# Designing a nanobody against an XRE family regulator

The target is an XRE family transcriptional regulator from Thiolapillus brandeum.

Target sequence: MHMKQENQQLNIPNKVKQLRKSRGITQVDMAGLLGVTQSKISRLERGVIPITVDELAAIADVLDVPVYTLFQFDQAA

Starting nanobody, numbered sequentially along the chain: QVQLVETGGGLVQPGGSLKLSCAASGSISSFNAAGWYRQAPGKQRELVATMNKYGKSSSEDSVKGRFTISRDNAKNTVYLQMNSLKPEDTAVYYCNALQVRGRLIQYWGQGTQVTVSS

A model of the two together, with the target as the first chain:
């Protein structure tokens, strides 16, 4: 009854988290790579703060993916 | 295949300066970021300063205004200029570079000792 399949929402924070973990990058490493704090990385991945376009481009570069990869719906949310 | 070679560590009096260098044996243009960490006796290793490939940098508050990270692309080298050194800056300083190609690839130097004592 709760097996709904309309869950094709864009979830950029979760995609960022998934990709970061798959590359073995800790939040501390990613914070250093982006020039921000670990706390900001944590909040960003939980969706508590927005991600600016410039930040999204920097994140895609750190994760070594094209920016369009972050807009794909192929992950579980 | 990429190796990082650190130079410039040593003994210095409080208030002195040192410039650390980190030369890469491979192409530095392939790095997503490079930077410096340090580990003082009895403490955990901590990030000191980084610079990503776009030139955006970040540094720990305790060194802000005293340490400056820079890079020379022609020499494949990253620098840490350390001014106004204090005894609490005594640590082993490590160069680090990160490259993301499907997975994170981390490169570390061997570390160089910086000792600040009167």
């Amino acid at each position: 009854m709760h097996m709904k399949q309309e869950n094709q929402q864009l979830n950029i924070p979760n995609k960022v988290k998934q990709l970061r973990k798959s590359r073995g990058i800790t939040q501390v490493d990613m914070a250093g790579l982006l020039g921000v704090t670990q706390s900001k990385i944590s909040r960003l991945e939980r969706g508590v703060i927005p991600i600016t376009v410039d930040e999204l481009a920097a994140i895609a570069d750190v994760l070594d993916v094209p920016v369009y990869t972050l807009f794909q719906f192929d992950q579980a949310a | 295949q990429v190796q990082l070679v650190e130079t410039g560590g040593g003994l210095v009096q409080p208030g002195g300066s040192l410039k650390l260098s980190c030369a890469a044996s491979g192409s530095i243009s392939s790095f997503n970021a490079a930077g410096w960490y340090r580990q003082a006796p009895g403490k955990q290793r901590e990030l000191v300063a980084t610079m990503n490939k776009y030139g955006k940098s970040s540094s720990e508050d305790s060194v802000k205004g005293r340490f400056t990270i820079s890079r020379d692309n022609a020499k494949n080298t990253v620098y840490l200029q350390m001014n106004s050194l204090k005894p609490e800056d005594t640590a082993v300083y490590y160069c680090n570079a990160l490259q993301v190609r499907g997975r994170l690839i981390q490169y570390w130097g061997q570390g160089t000792q910086v000792t600040v004592s009167s």

Nothing here has been measured: every structure and every effect on binding comes from a computational prediction.

## The binder's CDR3 and CDR2 loops

What does R103L do, trading a positive charge in CDR3 for a hydrophobic side chain? The starting design, our first baseline, cannot be placed reliably on the target, so its Arg103 has no identifiable partner. The replacement is predicted to be neutral. The binder's placement remains uncertain, and the baseline stands.

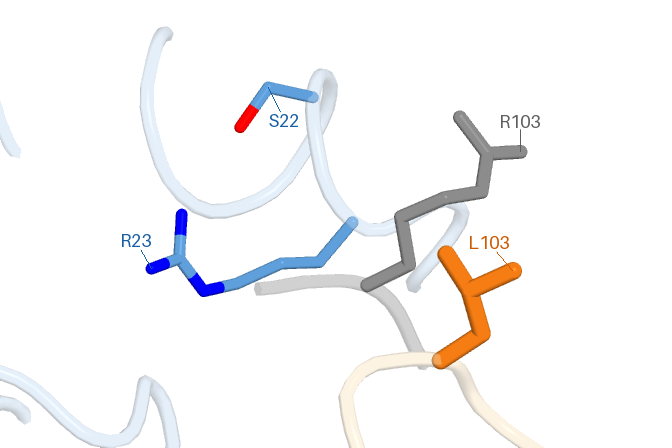
R103L near target Ser22 and Arg23, with the old side chain gray, the new one orange and target residues blue. These views use one predicted model apiece and draw its polar contacts as dashes; the discussion ignores those that don't recur across predictions.

Does R101S, which shortens another CDR3 arginine with no known partner, make a difference? Predicted affinity holds about level. This candidate also fails to settle on the target and is not kept.

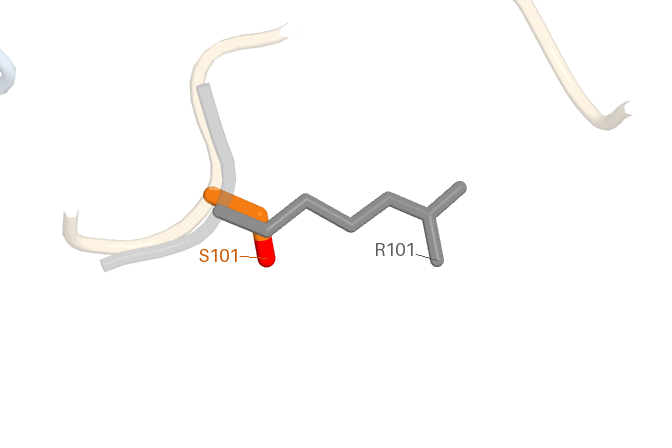
R101S, with the old binder overlaid on the new pose and no target residue near enough to draw.

How does T50L/N52E/Q106N fare, changing polar residues in both CDR2 and CDR3? None of the three has contacts that can be trusted yet. The combination is expected to hurt and is dropped. With no dependable pose before or after, the cause is unknown.

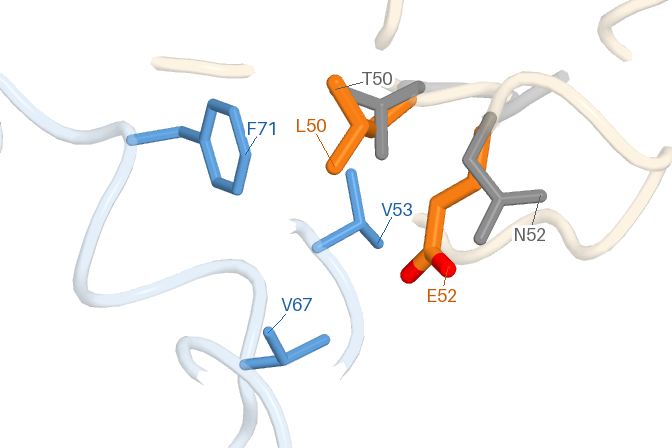
T50L and N52E with target Val53, Val67 and Phe71, the old binder overlaid on the new pose.

And T50I/R101M/L104G, which adds two hydrophobic side chains and removes another? The original residues again have no assignable partners. Predicted affinity falls, so the starting design remains the baseline. The pose is still too uncertain to explain the loss.

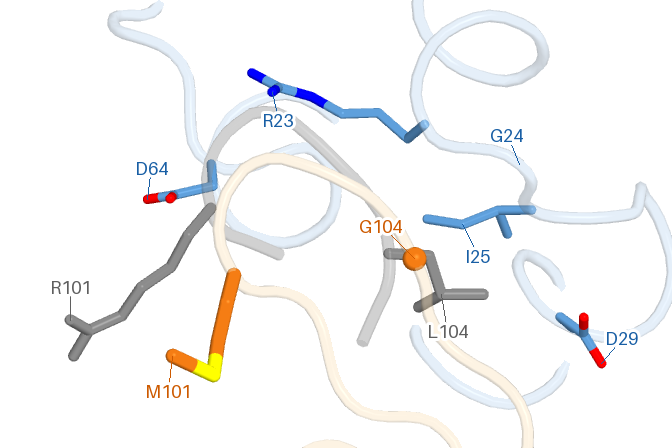
L104G and R101M with target Arg23, Gly24, Ile25, Asp29 and Asp64.

## Binder positions 58 and 106

What happens when S58A removes a single hydroxyl from CDR2, at a serine with no established contact? The replacement is predicted to be beneficial and becomes the baseline. The binder now adopts a credible pose, with its Ala58 resting against the target's Val36. A methyl group probably suits this hydrophobic neighbor better than a hydroxyl, which is costly to strip of water.

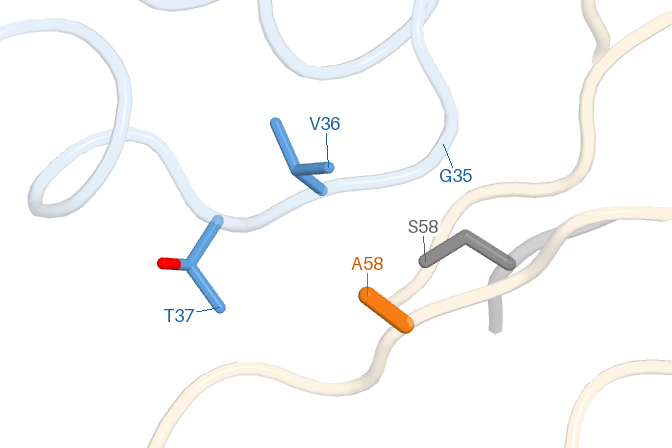
S58A beside target Gly35, Val36 and Thr37.

In this pose, the binder's Gln106 in CDR3 hydrogen bonds to the target's Asp29. What follows from Q106K? Predicted affinity rises, and the lysine is carried forward. Lys106 forms a salt bridge with the same aspartate. The likely reason for the gain is that lysine can still donate a hydrogen bond while adding the attraction of opposite charges.

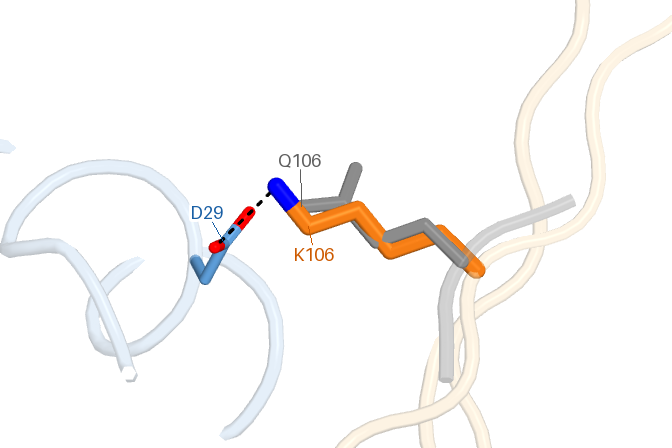
Q106K beside target Asp29.

## CDR2 and the target from Ala31 to Gln38

How does the baseline respond to N52K/S57N/K106I? The binder's Asn52 hydrogen bonds to the backbone of target Leu33 and Leu34 and lies against Leu34 and Gly35. Its Ser57 grazes Gly35, and its Lys106 pairs with Asp29. The candidate is predicted to be strongly deleterious and is discarded. The binder no longer has a reliable pose. Isoleucine cannot form the salt bridge, and lysine may be too long to replace asparagine against the backbone, but the three effects cannot be separated.

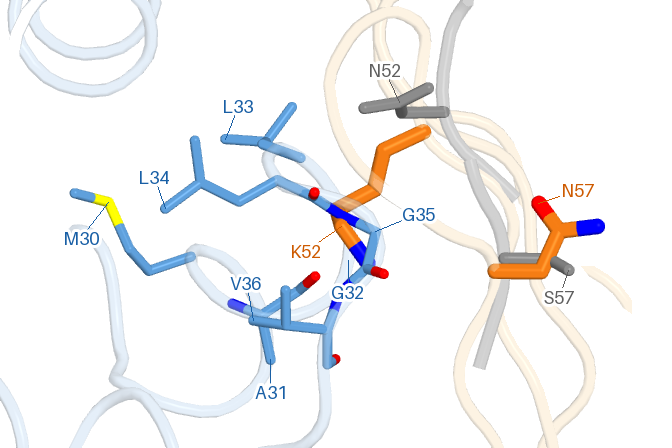
N52K and S57N, overlaid on the earlier design's pose, with the target stretch from Met30 to Val36.

What about N32S/T50S/L104F, one replacement in each CDR? The binder's Asn32 brushes target Leu33, and its Leu104 leans on Asp29. Its Thr50 hydrogen bonds to the backbone of target Gly32 and contacts both Gly32 and Gly35. The net effect is predicted to be neutral, leaving the baseline in place. Ser32 still only skims Leu33, Ser50 makes just faint contacts, and Asn52 shifts its packing from Leu34 to Leu33, losing a hydrogen bond. Meanwhile, Phe104 spreads over target Gly24, Ile25 and Asp29. Added contact in CDR3 may offset a looser CDR2.

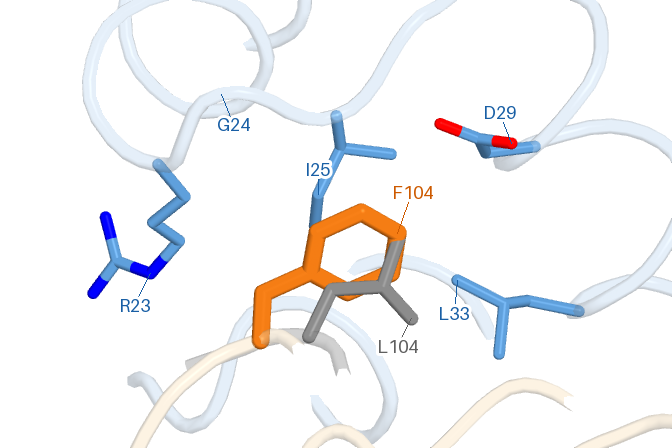
L104F among target Arg23, Gly24, Ile25, Asp29 and Leu33.

What does T50P do to that same threonine, with its hydrogen bond to Gly32 and its packing on the two target glycines? It is expected to help, and Pro50 joins the baseline. The hydrogen bond goes, as does the one from Asn52 to Leu33, but the ring covers target Ala31, Gly32, Gly35 and Val36. In CDR3, Leu98 gains contact with Gly32 and Leu104 with Leu33. Glycines leave the target's backbone exposed, and a compact, rigid ring plausibly fits that shallow surface well enough to outweigh the lost bonds.

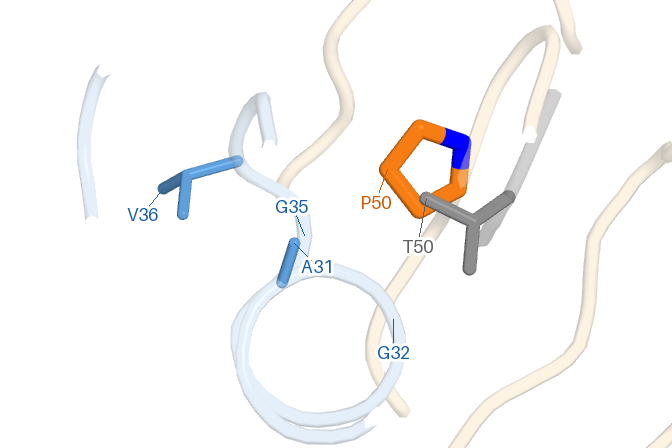
T50P against target Ala31, Gly32, Gly35 and Val36.

Where does N52G/S59V/L104V lead? The binder's Asn52 now packs against target Leu34 and hydrogen bonds to its backbone, Ser59 lightly touches Thr37, and Leu104 covers Asp29 and Leu33. Predicted affinity falls, and the candidate is set aside. Gly52 merely skims the target from Gly32 to Gly35, Val59 adds nothing evident, and Val104 contacts Ile25 in place of its former partners. Shortening residue 52, residue 104 or both could account for the loss.

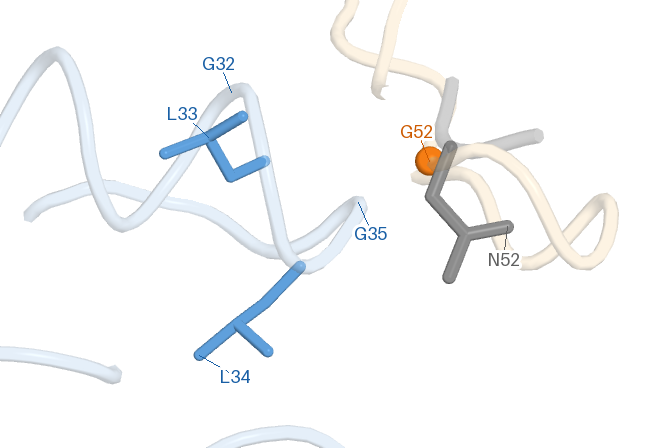
N52G beside target Gly32, Leu33, Leu34 and Gly35.

The binder's Pro50 spans target Ala31, Gly32, Gly35 and Val36. How does a hydrophobic residue of similar size compare, in P50V? The replacement is predicted to be deleterious, so proline stays. Val50 reaches only the two glycines. Although Asn52 regains its bond to Leu33, binder Val100 and Leu104 both lose their packing on that leucine. This suggests that the ring's shape matters beyond simple hydrophobicity, perhaps by setting how CDR3 meets the target.

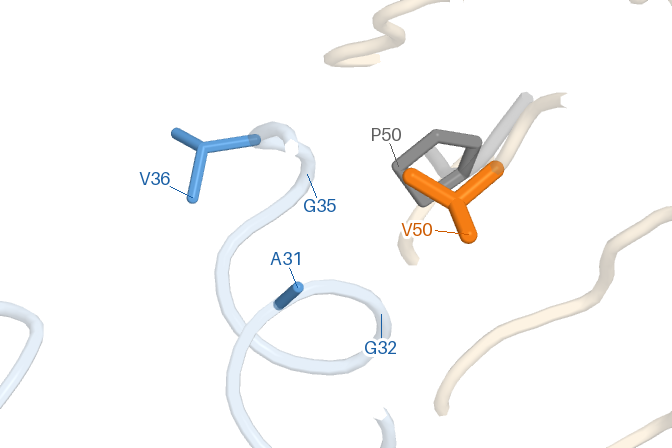
P50V with target Ala31, Gly32, Gly35 and Val36.

What comes of A33Q/P50N/M51L? Alongside the proline's patch, binder Ala33 in CDR1 sits on target Leu33, and Met51 has only glancing contact with Gly32 and Gly35. Predicted affinity falls sharply, and none of the three is kept. Gln33 touches Gly32 and Leu33, Asn50 contacts the glycines and hydrogen bonds to the Val36 backbone, and Leu51 has no lasting partner. Binder Tyr54 gains a hydrogen bond to target Asp61, but the framework residue Glu60 loses both its packing on Thr37 and its bond to the Gln38 backbone. The new polar contacts apparently cannot make up for the disturbed fit.

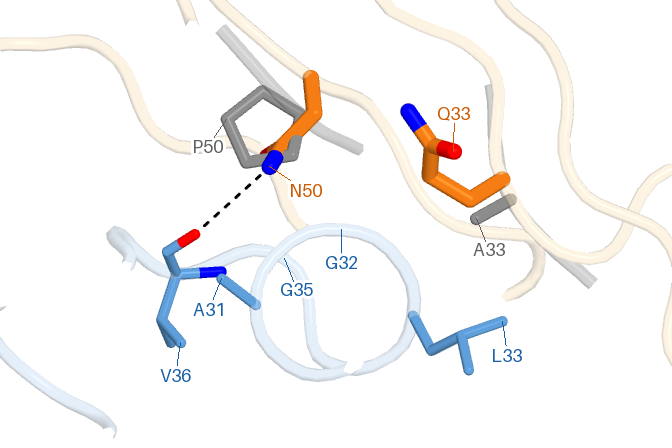
P50N and A33Q with target Ala31, Gly32, Leu33, Gly35 and Val36.

How about F31P/P50T/A58K? The binder's Phe31 makes no consistent contact, while both Pro50 and Ala58 rest on target Val36. This set is expected to hurt badly and is rejected. Pro31 is equally unengaged, Thr50 packs only on Gly32, and Lys58 lies against Thr37. Glu60 again loses its contacts, while Tyr54 again reaches Asp61. Leaving Val36 uncovered is a plausible cause, though a proline could also distort CDR1.

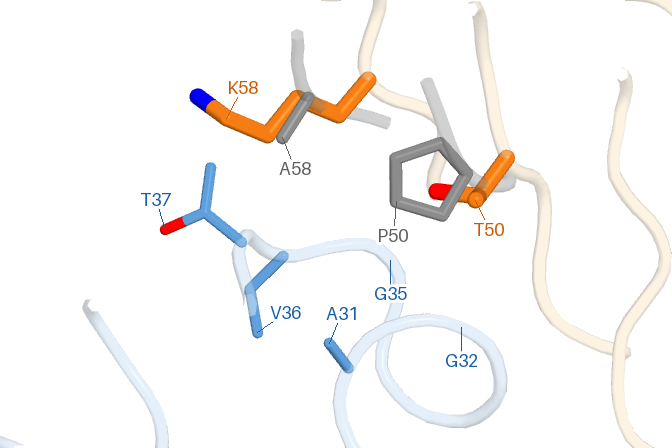
P50T and A58K with target Ala31, Gly32, Gly35, Val36 and Thr37.

## CDR1 and other positions around the site

Does F31L matter, given that the binder's Phe31 has no regular partner on the target? Predicted affinity is essentially unchanged, and the baseline stands. Leu31 also stays clear of the target, which probably explains the tolerance, although framework Tyr37 picks up a contact with target Val28.

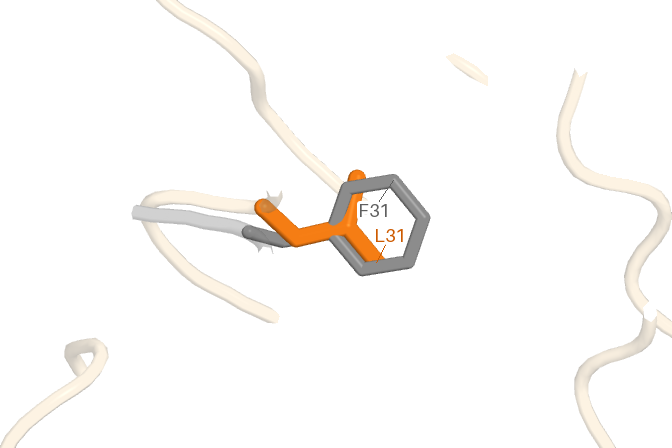
F31L, with no target residue near enough to draw.

What if A58W puts a large aromatic ring where the binder's Ala58 meets target Val36? The replacement is predicted to be highly deleterious, and alanine is retained. Trp58 lies on Gly35 instead. Pro50 loses Val36, Glu60 loses its bond to Gln38, and Leu104 loses Leu33, even as Tyr54 bonds to Asp61. The ring seems too bulky for this spot and likely displaces the binder. Taken with the serine and lysine results, this points to a residue that is both small and nonpolar.

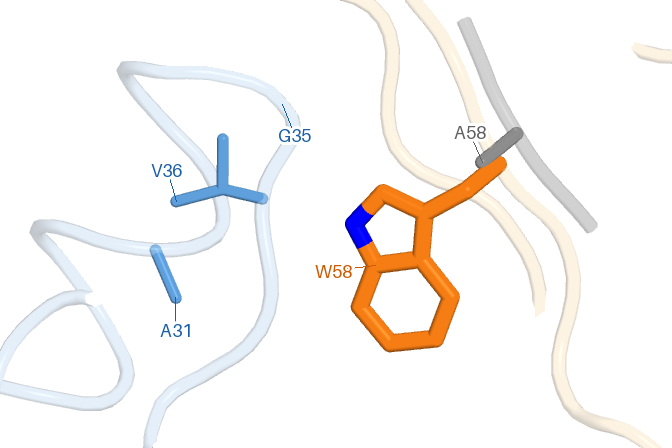
A58W with target Ala31, Gly35 and Val36, the old binder overlaid on the new pose.

What does F31L/N32D/V100L bring? The binder's Phe31 is unengaged, its Asn32 grazes target Leu33, and its Val100 in CDR3 packs on that leucine. Predicted affinity rises, and all three enter the baseline. Leu31 and Asp32 contact the target much as their predecessors did, while the longer Leu100 reaches target Val62. Pro50 gives up Gly32, but binder Ala33 gains it, and Lys56 no longer sits near the like-charged target Lys40. The new hydrophobic contact and reduced repulsion may both contribute. F31L alone was neutral, which points toward the other two replacements without distinguishing between them.

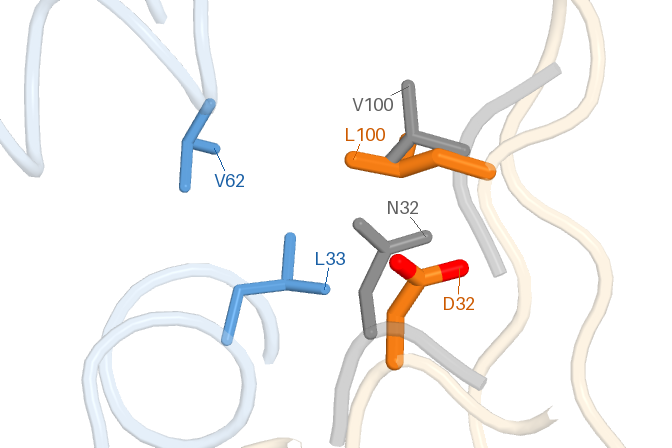
V100L and N32D with target Leu33 and Val62.

Does M51H change anything, when the binder's Met51 only brushes target Gly32 and Gly35? It is predicted to be neutral and is not adopted. His51 makes no persistent contact. Nearby, Pro50 recovers Gly32 as Ala33 loses it, and Asn52 and Tyr54 gain hydrogen bonds to target Leu33 and Asp61. These shifts bring no clear net benefit, perhaps because position 51 itself contributes little to the interface.

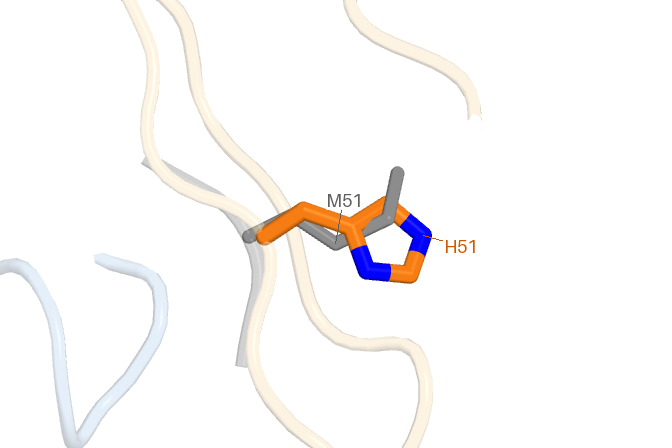
M51H, with no target residue near enough to draw.

## What the target wants from a binder

The best design carries F31L/N32D/T50P/S58A/V100L/Q106K. Its predicted binding is far better than that of the start, though the modelled interface is only moderately certain.

Final sequence: QVQLVETGGGLVQPGGSLKLSCAASGSISSLDAAGWYRQAPGKQRELVAPMNKYGKSASEDSVKGRFTISRDNAKNTVYLQMNSLKPEDTAVYYCNALQLRGRLIKYWGQGTQVTVSS

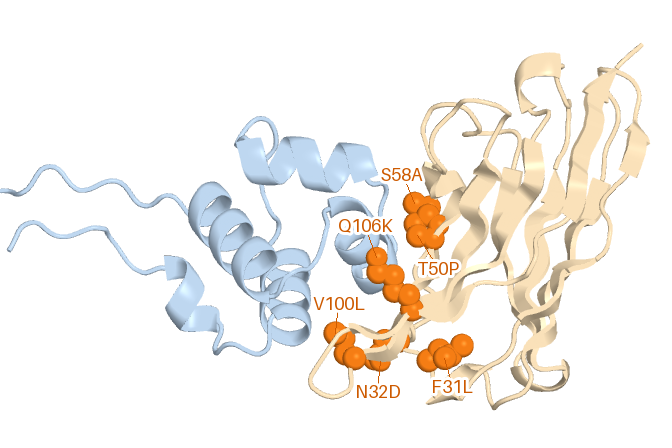
The final complex, with the target pale blue, the binder pale orange and side chains that differ from the start as orange spheres.

The predictions favor a binder that fits closely over the target from Val28 to Gln38, along the end of a helix and the loop that follows. The clearest preferences, each supported by a single replacement, are proline at binder position 50 against target Gly35 and Val36, a small nonpolar residue at 58 against Val36, and a positive charge at 106 opposite Asp29.

Other positions are supported by modelled contacts or combined replacements. The binder's Asn52 supplies a short polar side chain that bonds to the Leu34 backbone, and its Glu60 bonds to the Gln38 backbone. Hydrophobic residues complete the interface: binder Ala33, Leu98 and Leu104 around target Leu33, Leu100 on Val62, and framework Tyr37 and Leu47 on Val28. Binder positions 31 and 51 look more forgiving.

The predictions argue against bulk at 58 and against giving up Pro50, and they disfavor combinations that remove Asn52 or Lys106. They also give little reason to chase an extra hydrogen bond, such as binder Tyr54 to target Asp61, at the expense of close packing around Leu33 and Val36.